Client: The target is large ribosomal subunit protein uL22 from the Parcubacteria group.

Target sequence: MEFKAKIMNLRASPRKLKLVADLVRGKKLAEALQQLDASLLALAQPVVKLLRSAEANAKNNHKFGEGVLWVSKIEVGQGPVLKRWRPAARGSAHPIRRPMAHLKLELSDINPKSKTKVATKK

Starting nanobody, numbered sequentially along its chain: QLQLVESGGGLVQAGGSMRLSCAASGFVEIEMMGWHRQAPGKQRELVAKIVDGDAYYDDSVKGRFTISRDNTKNTVYLQMNSLKVEDTAVYYCAALLSDSDTNNPYWGQGTQVTVSS

Computed backbone of the complex, before any changes:
């Protein structure tokens, strides 16, 4: 049972969002939210908002009033990069980059670590 | 090089209001600006921040505090209404540069807000 949520064209760096995504990938939802709430990471809150959106979708399904949810997938995609010019000292212009990102995630009622087995090769 | 200049703060009676401001200097693009606070003996916690034009608030301040940002001046404001003794803390301005390679924000020096009963 999977519950999905996404944000397209978020005005934030994909690289910095990937760092936040890596912190919560594969964790229990409650643990992920606690970790992000305790963190001082600047871009944690868009991820928290998206996690809570997927949780709300899951709770509207009666199956998950008591169940444990896991962050089974979280993916950050590259969006467009906007280039802007800002006035600088001595009448020059300063180029400014405004990166965008796509953030997609899934919650699942199945522990993603229990599905991952590494075959021993000898 | 980013500098954060905080203003406002001080002593106020419970139920009163106070406005904090923080200006970022330099020729940079900023992805996030916001406010955190730290009471004595407690961990620093989020108060409010703005990312991509969206405001996020801690539950303890919703309905009482309002964050706003003037992007043309890279300045963020925190309007604090209906202040409580529990709001007493050092308030820190935070900003994340667009071209930073980390999620760790720059921090201001902090300003004391004291709410007396």
């Amino acid at each position: 049972m999977e519950f999905k949520a996404k944000i397209m064209n978020l005005r934030a760096s994909p690289r910095k969002l990937k760092l936040v995504a890596d912190l919560v990938r594969g964790k229990k939802l409650a643990e992920a939210l606690q970790q992000l709430d305790a963190s001082l990471l600047a871009l944690a809150q868009p991820v928290v908002k998206l996690l809570r959106s997927a949780e709300a979708n899951a709770k509207n399904n009666h199956k998950f009033g008591e169940g444990v949810l896991w962050v089974s997938k979280i993916e950050v995609g590259q969006g467009p990069v906007l280039k802007r010019w800002r006035p600088a000292a001595r009448g020059s212009a300063h180029p400014i980059r405004r990166p965008m990102a796509h953030l997609k995630l899934e919650l699942s009622d199945i522990n993603p670590k229990s599905k991952t087995k590494v075959a021993t090769k000898k | 090089q980013l500098q954060l200049v905080e203003s406002g703060g001080g002593l106020v009676q419970a139920g009163g209001s106070m406005r904090l401001s923080c200006a970022a200097s330099g020729f940079v693009e900023i992805e996030m600006m916001g406010w955190h606070r730290q009471a004595p003996g407690k961990q620093r916690e989020l108060v409010a921040k703005i990312v991509d034009g969206d405001a996020y608030y801690d539950d303890s301040v919703k309905g009482r505090f309002t964050i706003s940002r003037d992007n043309t001046k890279n300045t963020v404001y925190l309007q604090m209404n209906s202040l409580k003794v529990e709001d007493t803390a050092v308030y820190y301005c935070a900003a994340l540069l667009s071209d930073s390679d980390t999620n760790n924000p720059y921090w201001g020096q902090g300003t004391q807000v004291t709410v007396s009963s």

Consultant: However plausible, the structures and binding effects here are all computed, not measured.

Client: Does Asp52→Glu in the binder improve recognition of the target?

Consultant: No, predicted recognition worsens. Asp52, in CDR2, lies against target Leu10 and Arg11, bonding to the arginine's backbone and pairing with its charge. Glutamate keeps the charge but yields no reliable pose, so its extra length may fit poorly in this setting.

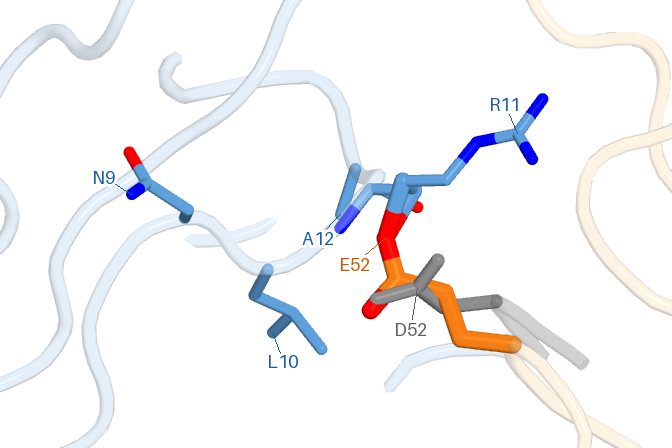
Asp52→Glu, with the old side chain gray, the new one orange and target residues, including Leu10 and Arg11, blue. Only one of the repeated predictions is pictured each time, with dashes for its possible hydrogen bonds; the discussion ignores those that don't recur across predictions.

Client: Could you tell me whether Asn103→Gly improves affinity?

Consultant: No, predicted affinity drops sharply. Asn103, in CDR3, hydrogen-bonds to the backbone of target Lys16, Ala42 and Leu43. The mutant has no convincing placement, probably because a closely fitted polar side chain is gone.

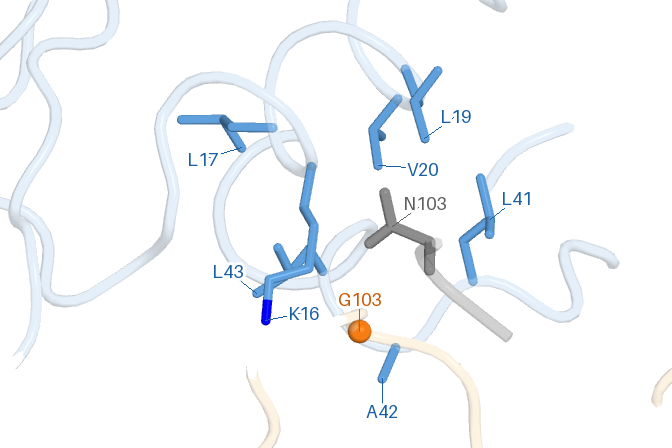
Asn103→Gly beside target Lys16, Ala42 and Leu43.

Client: Which way does binding move with Asp52→Thr, Ser100→Tyr and Thr102→Asp?

Consultant: Steeply downward in the prediction, with no dependable pose. The charge facing target Arg11 disappears, while CDR3 gains bulk and charge near target Lys16, which Ser100 bonds through its backbone and Thr102 only grazes. No single replacement can be blamed.

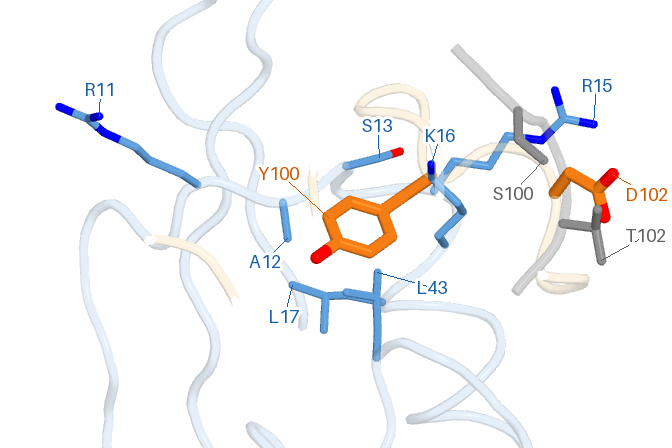
Ser100→Tyr and Thr102→Asp overlaid on the incumbent's pose, near target Arg15 and Lys16.

Client: Would the Asp101→Tyr mutant be preferred over the incumbent?

Consultant: No, the incumbent is expected to bind far better. Asp101, in CDR3, only brushes target Arg15 and Leu19, so its contacts hardly explain why the mutant fails to settle. An acid may simply suit this basic patch better than a bulky ring.

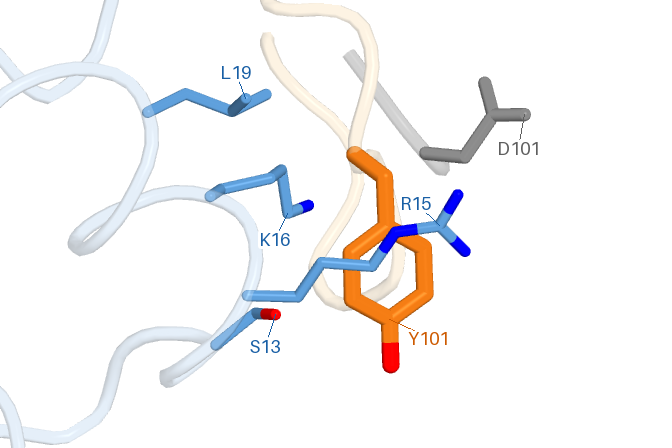
Asp101→Tyr overlaid on the incumbent's pose, near target Arg15 and Leu19.

Client: Does binding get worse or better with Glu31→Leu?

Consultant: Much worse, by the prediction. Glu31, in CDR1, forms a salt bridge with target Lys16 and a hydrogen bond to the backbone of target Ser13. Leucine's side chain can do neither, which likely explains the lack of a credible pose.

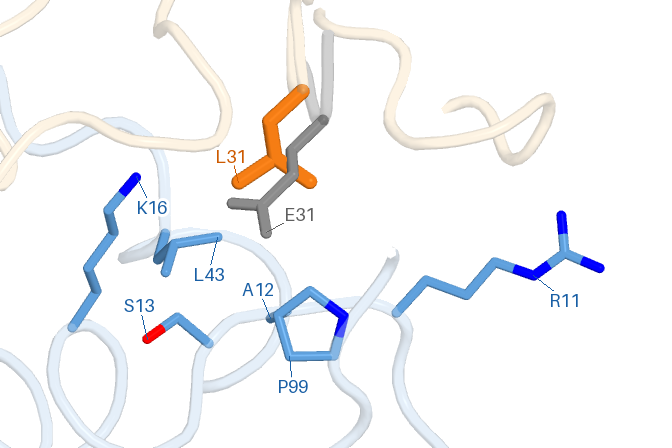
Glu31→Leu beside target Ser13 and Lys16.

Client: If built, would a mutant with Asp52→Leu, Tyr56→Val and Leu96→Ile beat the incumbent?

Consultant: Probably not; it is predicted to fall far short, with its placement uncertain. It gives up the acid facing target Arg11 and the CDR2 ring against target Gln45 and Lys49. It also reshapes the CDR3 leucine resting on target Lys16, Ala42 and Leu43. Any of these could matter.

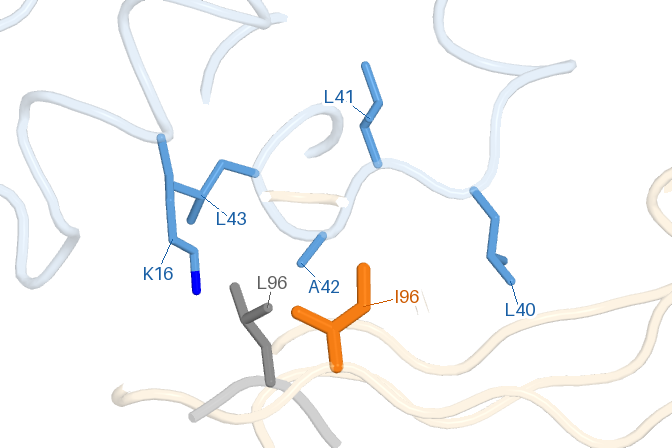
Leu96→Ile beside target Lys16, Ala42 and Leu43.

Client: Does Leu97→Pro confer improved recognition?

Consultant: Yes, modelled recognition improves, making this the incumbent. This CDR3 position keeps its backbone hydrogen bond to target Lys16, while binder Phe27 loses contact with target Pro87. The contacts don't explain the gain; proline may stiffen the loop in a useful shape.

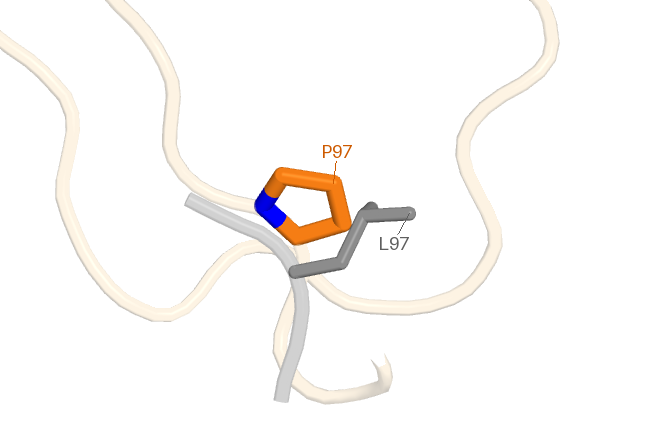
Leu97→Pro, with no target residue close enough to draw.

Client: I'd like to know whether Met32→Glu, Asp54→Asn and Asn103→Tyr improve affinity.

Consultant: No, computed affinity falls heavily, and no trustworthy pose emerges. A charge replaces CDR1's nonpolar contact with target Ala42, CDR2 loses an acid near target Lys49, and a large ring replaces the hydrogen-bonding Asn103. The glycine result makes that last replacement a suspect, though it isn't isolated here.

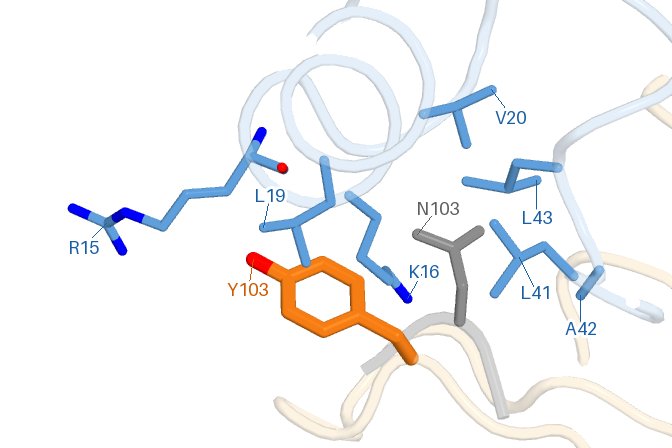
Asn103→Tyr overlaid on the incumbent's pose, near target Lys16, Leu41 and Leu43.

Client: In which direction does Pro105→Gln move binding?

Consultant: Downward, according to the prediction. Pro105, in CDR3, scarcely reaches target Leu40. Glutamine bonds to that residue's backbone and touches target Ala42, but binder Asn103 loses its packing against target Leu43. The new contacts may not repay that loss and a looser loop.

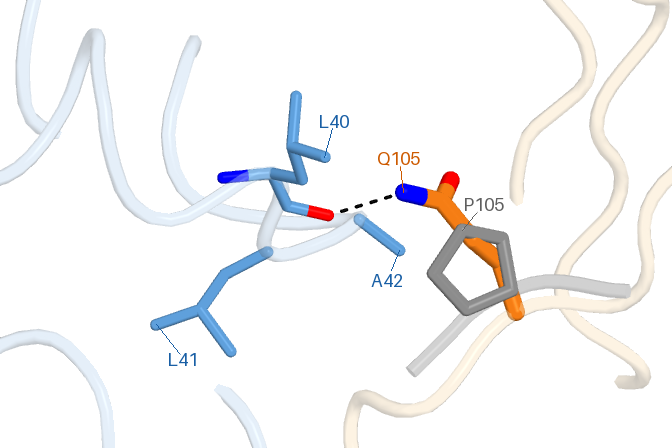
Pro105→Gln beside target Leu40, Leu41 and Ala42.

Client: Would Ser98→Leu be preferred over the incumbent for engaging the target?

Consultant: Yes, it is predicted to bind better and is carried forward with Pro97. This CDR3 position keeps its backbone bond to target Lys16 and now leans on target Arg98, whose long side chain offers nonpolar surface. Binder Asp52 gains a salt bridge to that arginine too. Together these apparently outweigh lost packing against target Leu10, Ala12 and Pro46.

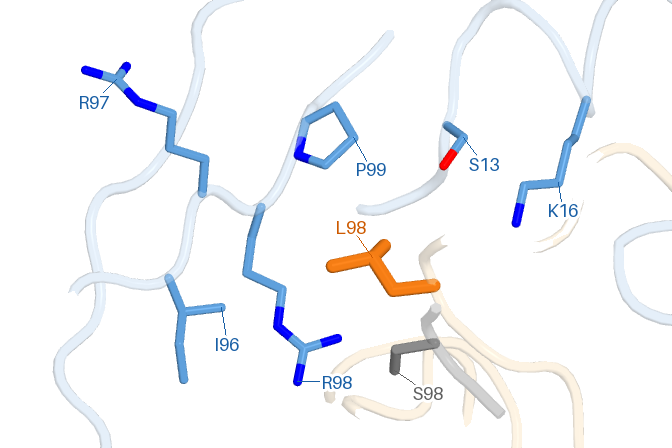
Ser98→Leu beside target Lys16 and Arg98.

Client: Is binding worse or better with Glu31→Ile, Val51→Trp and Asn103→Glu?

Consultant: Most likely far worse; the prediction finds no clear pose. Glu31's bonds to target Ser13 and Lys16 are forfeited, and Asn103's amide becomes an acid. In CDR2, tryptophan may crowd the spot where valine meets target Ala12 and Leu43. Their effects can't be separated.

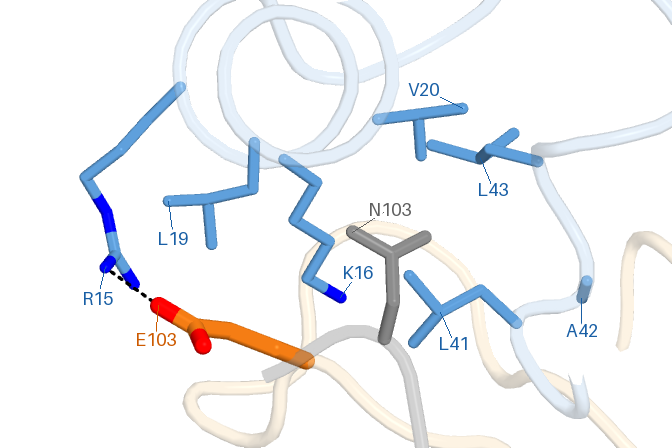
Asn103→Glu beside target Lys16, Ala42 and Leu43.

Client: Suppose Asp54→Asn, Asp101→Tyr and Asn103→Gly were combined. Would that beat the incumbent?

Consultant: Probably not; it is expected to trail badly and has no settled placement. In the incumbent, Asp54 and Asp101 form salt bridges with target Arg11 and Arg15, respectively. Both charges go, and the tyrosine and glycine have each already fared poorly alone.

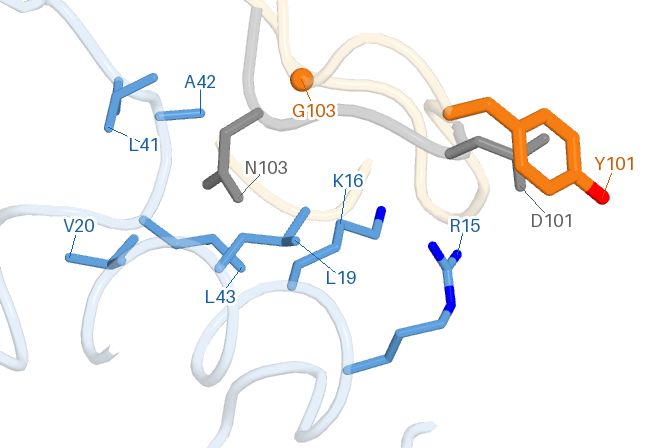
Asn103→Gly and Asp101→Tyr overlaid on the incumbent's pose, near target Arg15, Lys16 and Leu43.

Client: Does Lys49→Val give the binder better recognition?

Consultant: No, predicted recognition worsens greatly. Binder Lys49, in CDR2, hydrogen-bonds to target Gln45 and the backbone of target Leu41 and Ala42. Valine has neither the reach nor the donor group, a likely reason no firm pose appears.

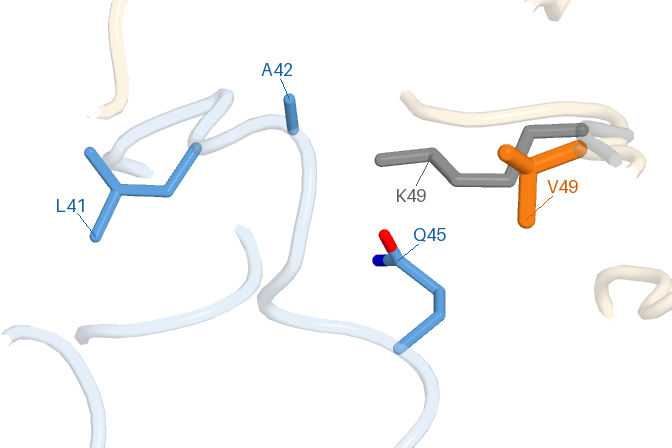
Lys49→Val overlaid on the incumbent's pose, near target Leu41, Ala42 and Gln45.

Client: Can you say whether Val51→Ile, Asp52→Glu and Asp101→Glu improve affinity?

Consultant: Yes, predicted affinity improves, and all three join the incumbent. Ile51 keeps contact with target Leu43 and trades target Ala12 for Pro46. Glu52 still touches target Arg11 and pairs with target Arg98. Position 101 swaps its salt bridge to target Arg15 for packing and a backbone hydrogen bond, while binder Leu96 and Asn103 gain packing. Credit belongs to the group. Since Asp52→Glu alone sets the starting design back, its effect seems to depend on its neighbors.

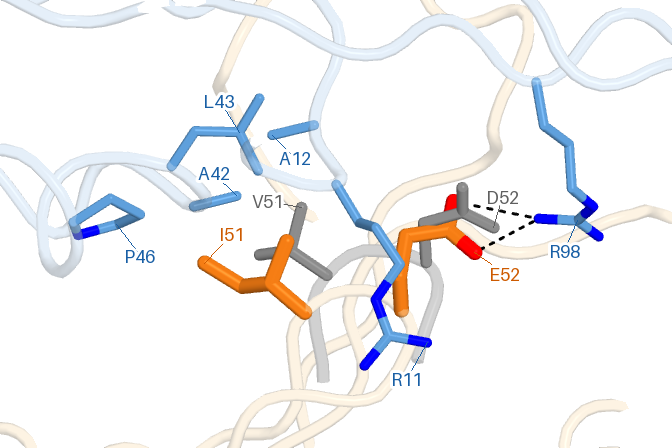
Val51→Ile and Asp52→Glu beside target Arg11, Leu43, Pro46 and Arg98.

Client: Where does binding go with Phe27→Gln?

Consultant: Nowhere; predicted binding stays about flat, so the incumbent stands. Neither side chain at this CDR1 position holds a lasting contact with the target, so there is presumably little to lose.

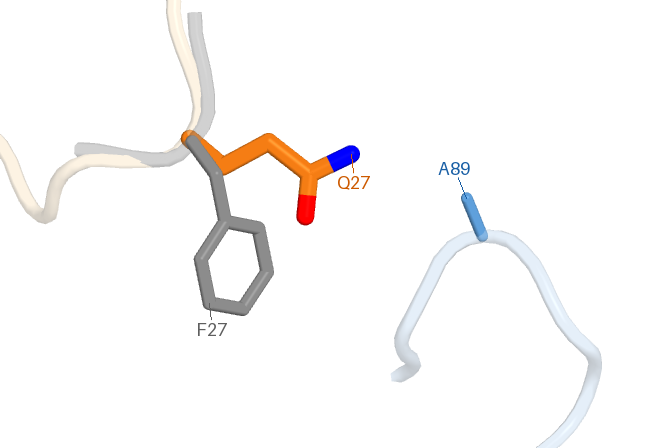
Phe27→Gln near target Ala89, with the old binder overlaid on the new pose.

Client: Would the Lys49→Phe mutant be favored over the incumbent?

Consultant: No, the incumbent is modelled as binding far better, and the mutant's placement is unreliable. Phenylalanine cannot supply lysine's hydrogen bonds to target Leu41, Ala42 and Gln45. With small and large hydrophobic residues both losing, the amine appears to matter.

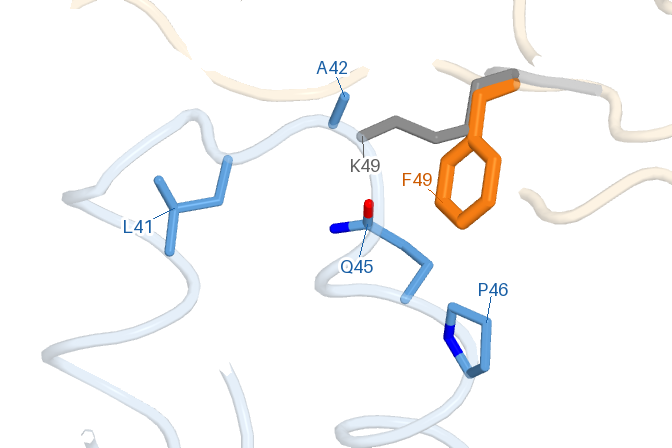
Lys49→Phe overlaid on the incumbent's pose, near target Leu41, Ala42 and Gln45.

Client: Do Phe27→Tyr, Ile30→Val and Ile51→Leu make binding worse or better?

Consultant: Much worse, the prediction says. In CDR1, Tyr27 reaches target Ala88 and Val30 gains a backbone bond to target Arg98, while Leu51 keeps isoleucine's partners. Binder Glu31 loses contact with target Leu43, and target Arg11 switches its salt bridge from binder Asp54 to Glu52. These shifts don't account for so large a drop.

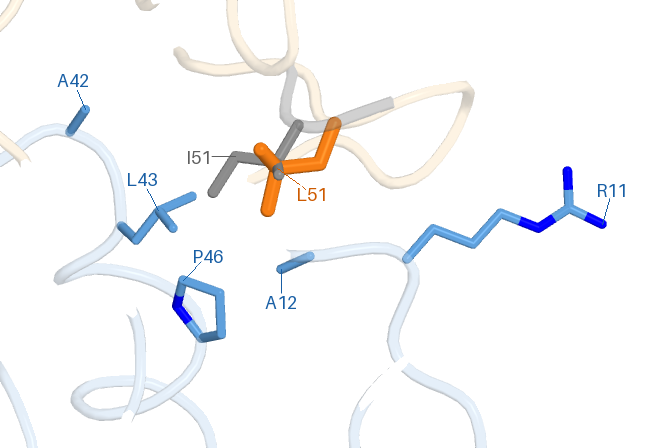
Ile51→Leu beside target Leu43 and Pro46.

Client: Assuming the Asn103→Arg mutant were built, would it beat the incumbent?

Consultant: Probably not; it is predicted to fall far short, without a secure pose. Arginine is likely too long for the niche where asparagine bonds to the backbone of target Lys16 and Leu43.

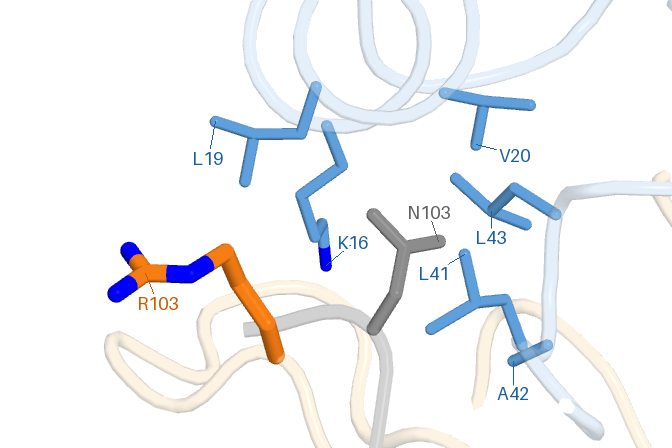
Asn103→Arg overlaid on the incumbent's pose, near target Lys16, Leu41 and Leu43.

Client: Which design ranks highest overall?

Consultant: The one carrying Val51→Ile, Asp52→Glu, Leu97→Pro, Ser98→Leu and Asp101→Glu, which is predicted to bind far better than the start.

Its sequence: QLQLVESGGGLVQAGGSMRLSCAASGFVEIEMMGWHRQAPGKQRELVAKIIEGDAYYDDSVKGRFTISRDNTKNTVYLQMNSLKVEDTAVYYCAALPLDSETNNPYWGQGTQVTVSS

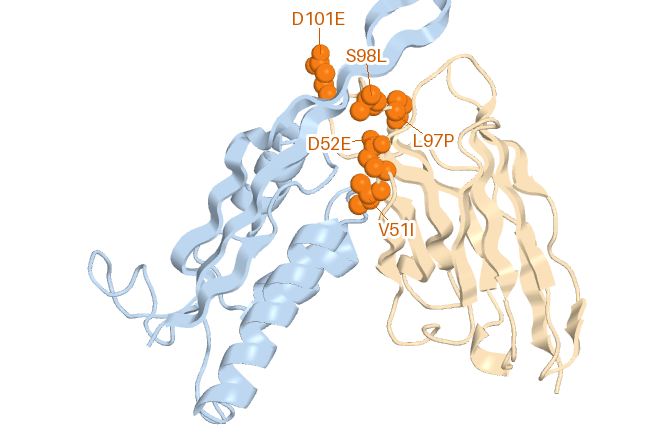
The final complex, with the target pale blue, the binder pale orange and side chains that differ from the start as orange spheres.

Client: What does this target want from a binder?

Consultant: The predictions favor well-fitted hydrogen bonding to the target's loop from Leu41 to Leu43, supplied by binder Lys49 and Asn103. They also favor surrounding target Lys16 with binder Glu31 and the CDR3 backbone, perhaps steadied by Pro97. Acids at binder positions 52, 54 and 101 suit the nearby target arginines, while Ile51, Leu96 and Leu98 provide the binder's nonpolar packing.

They argue against hydrophobic replacements at binder positions 31 and 49, tyrosine at 101, glutamine at 105 and giving up Asn103. An added contact is not enough by itself: the favored designs refine the packing while keeping those polar anchors intact.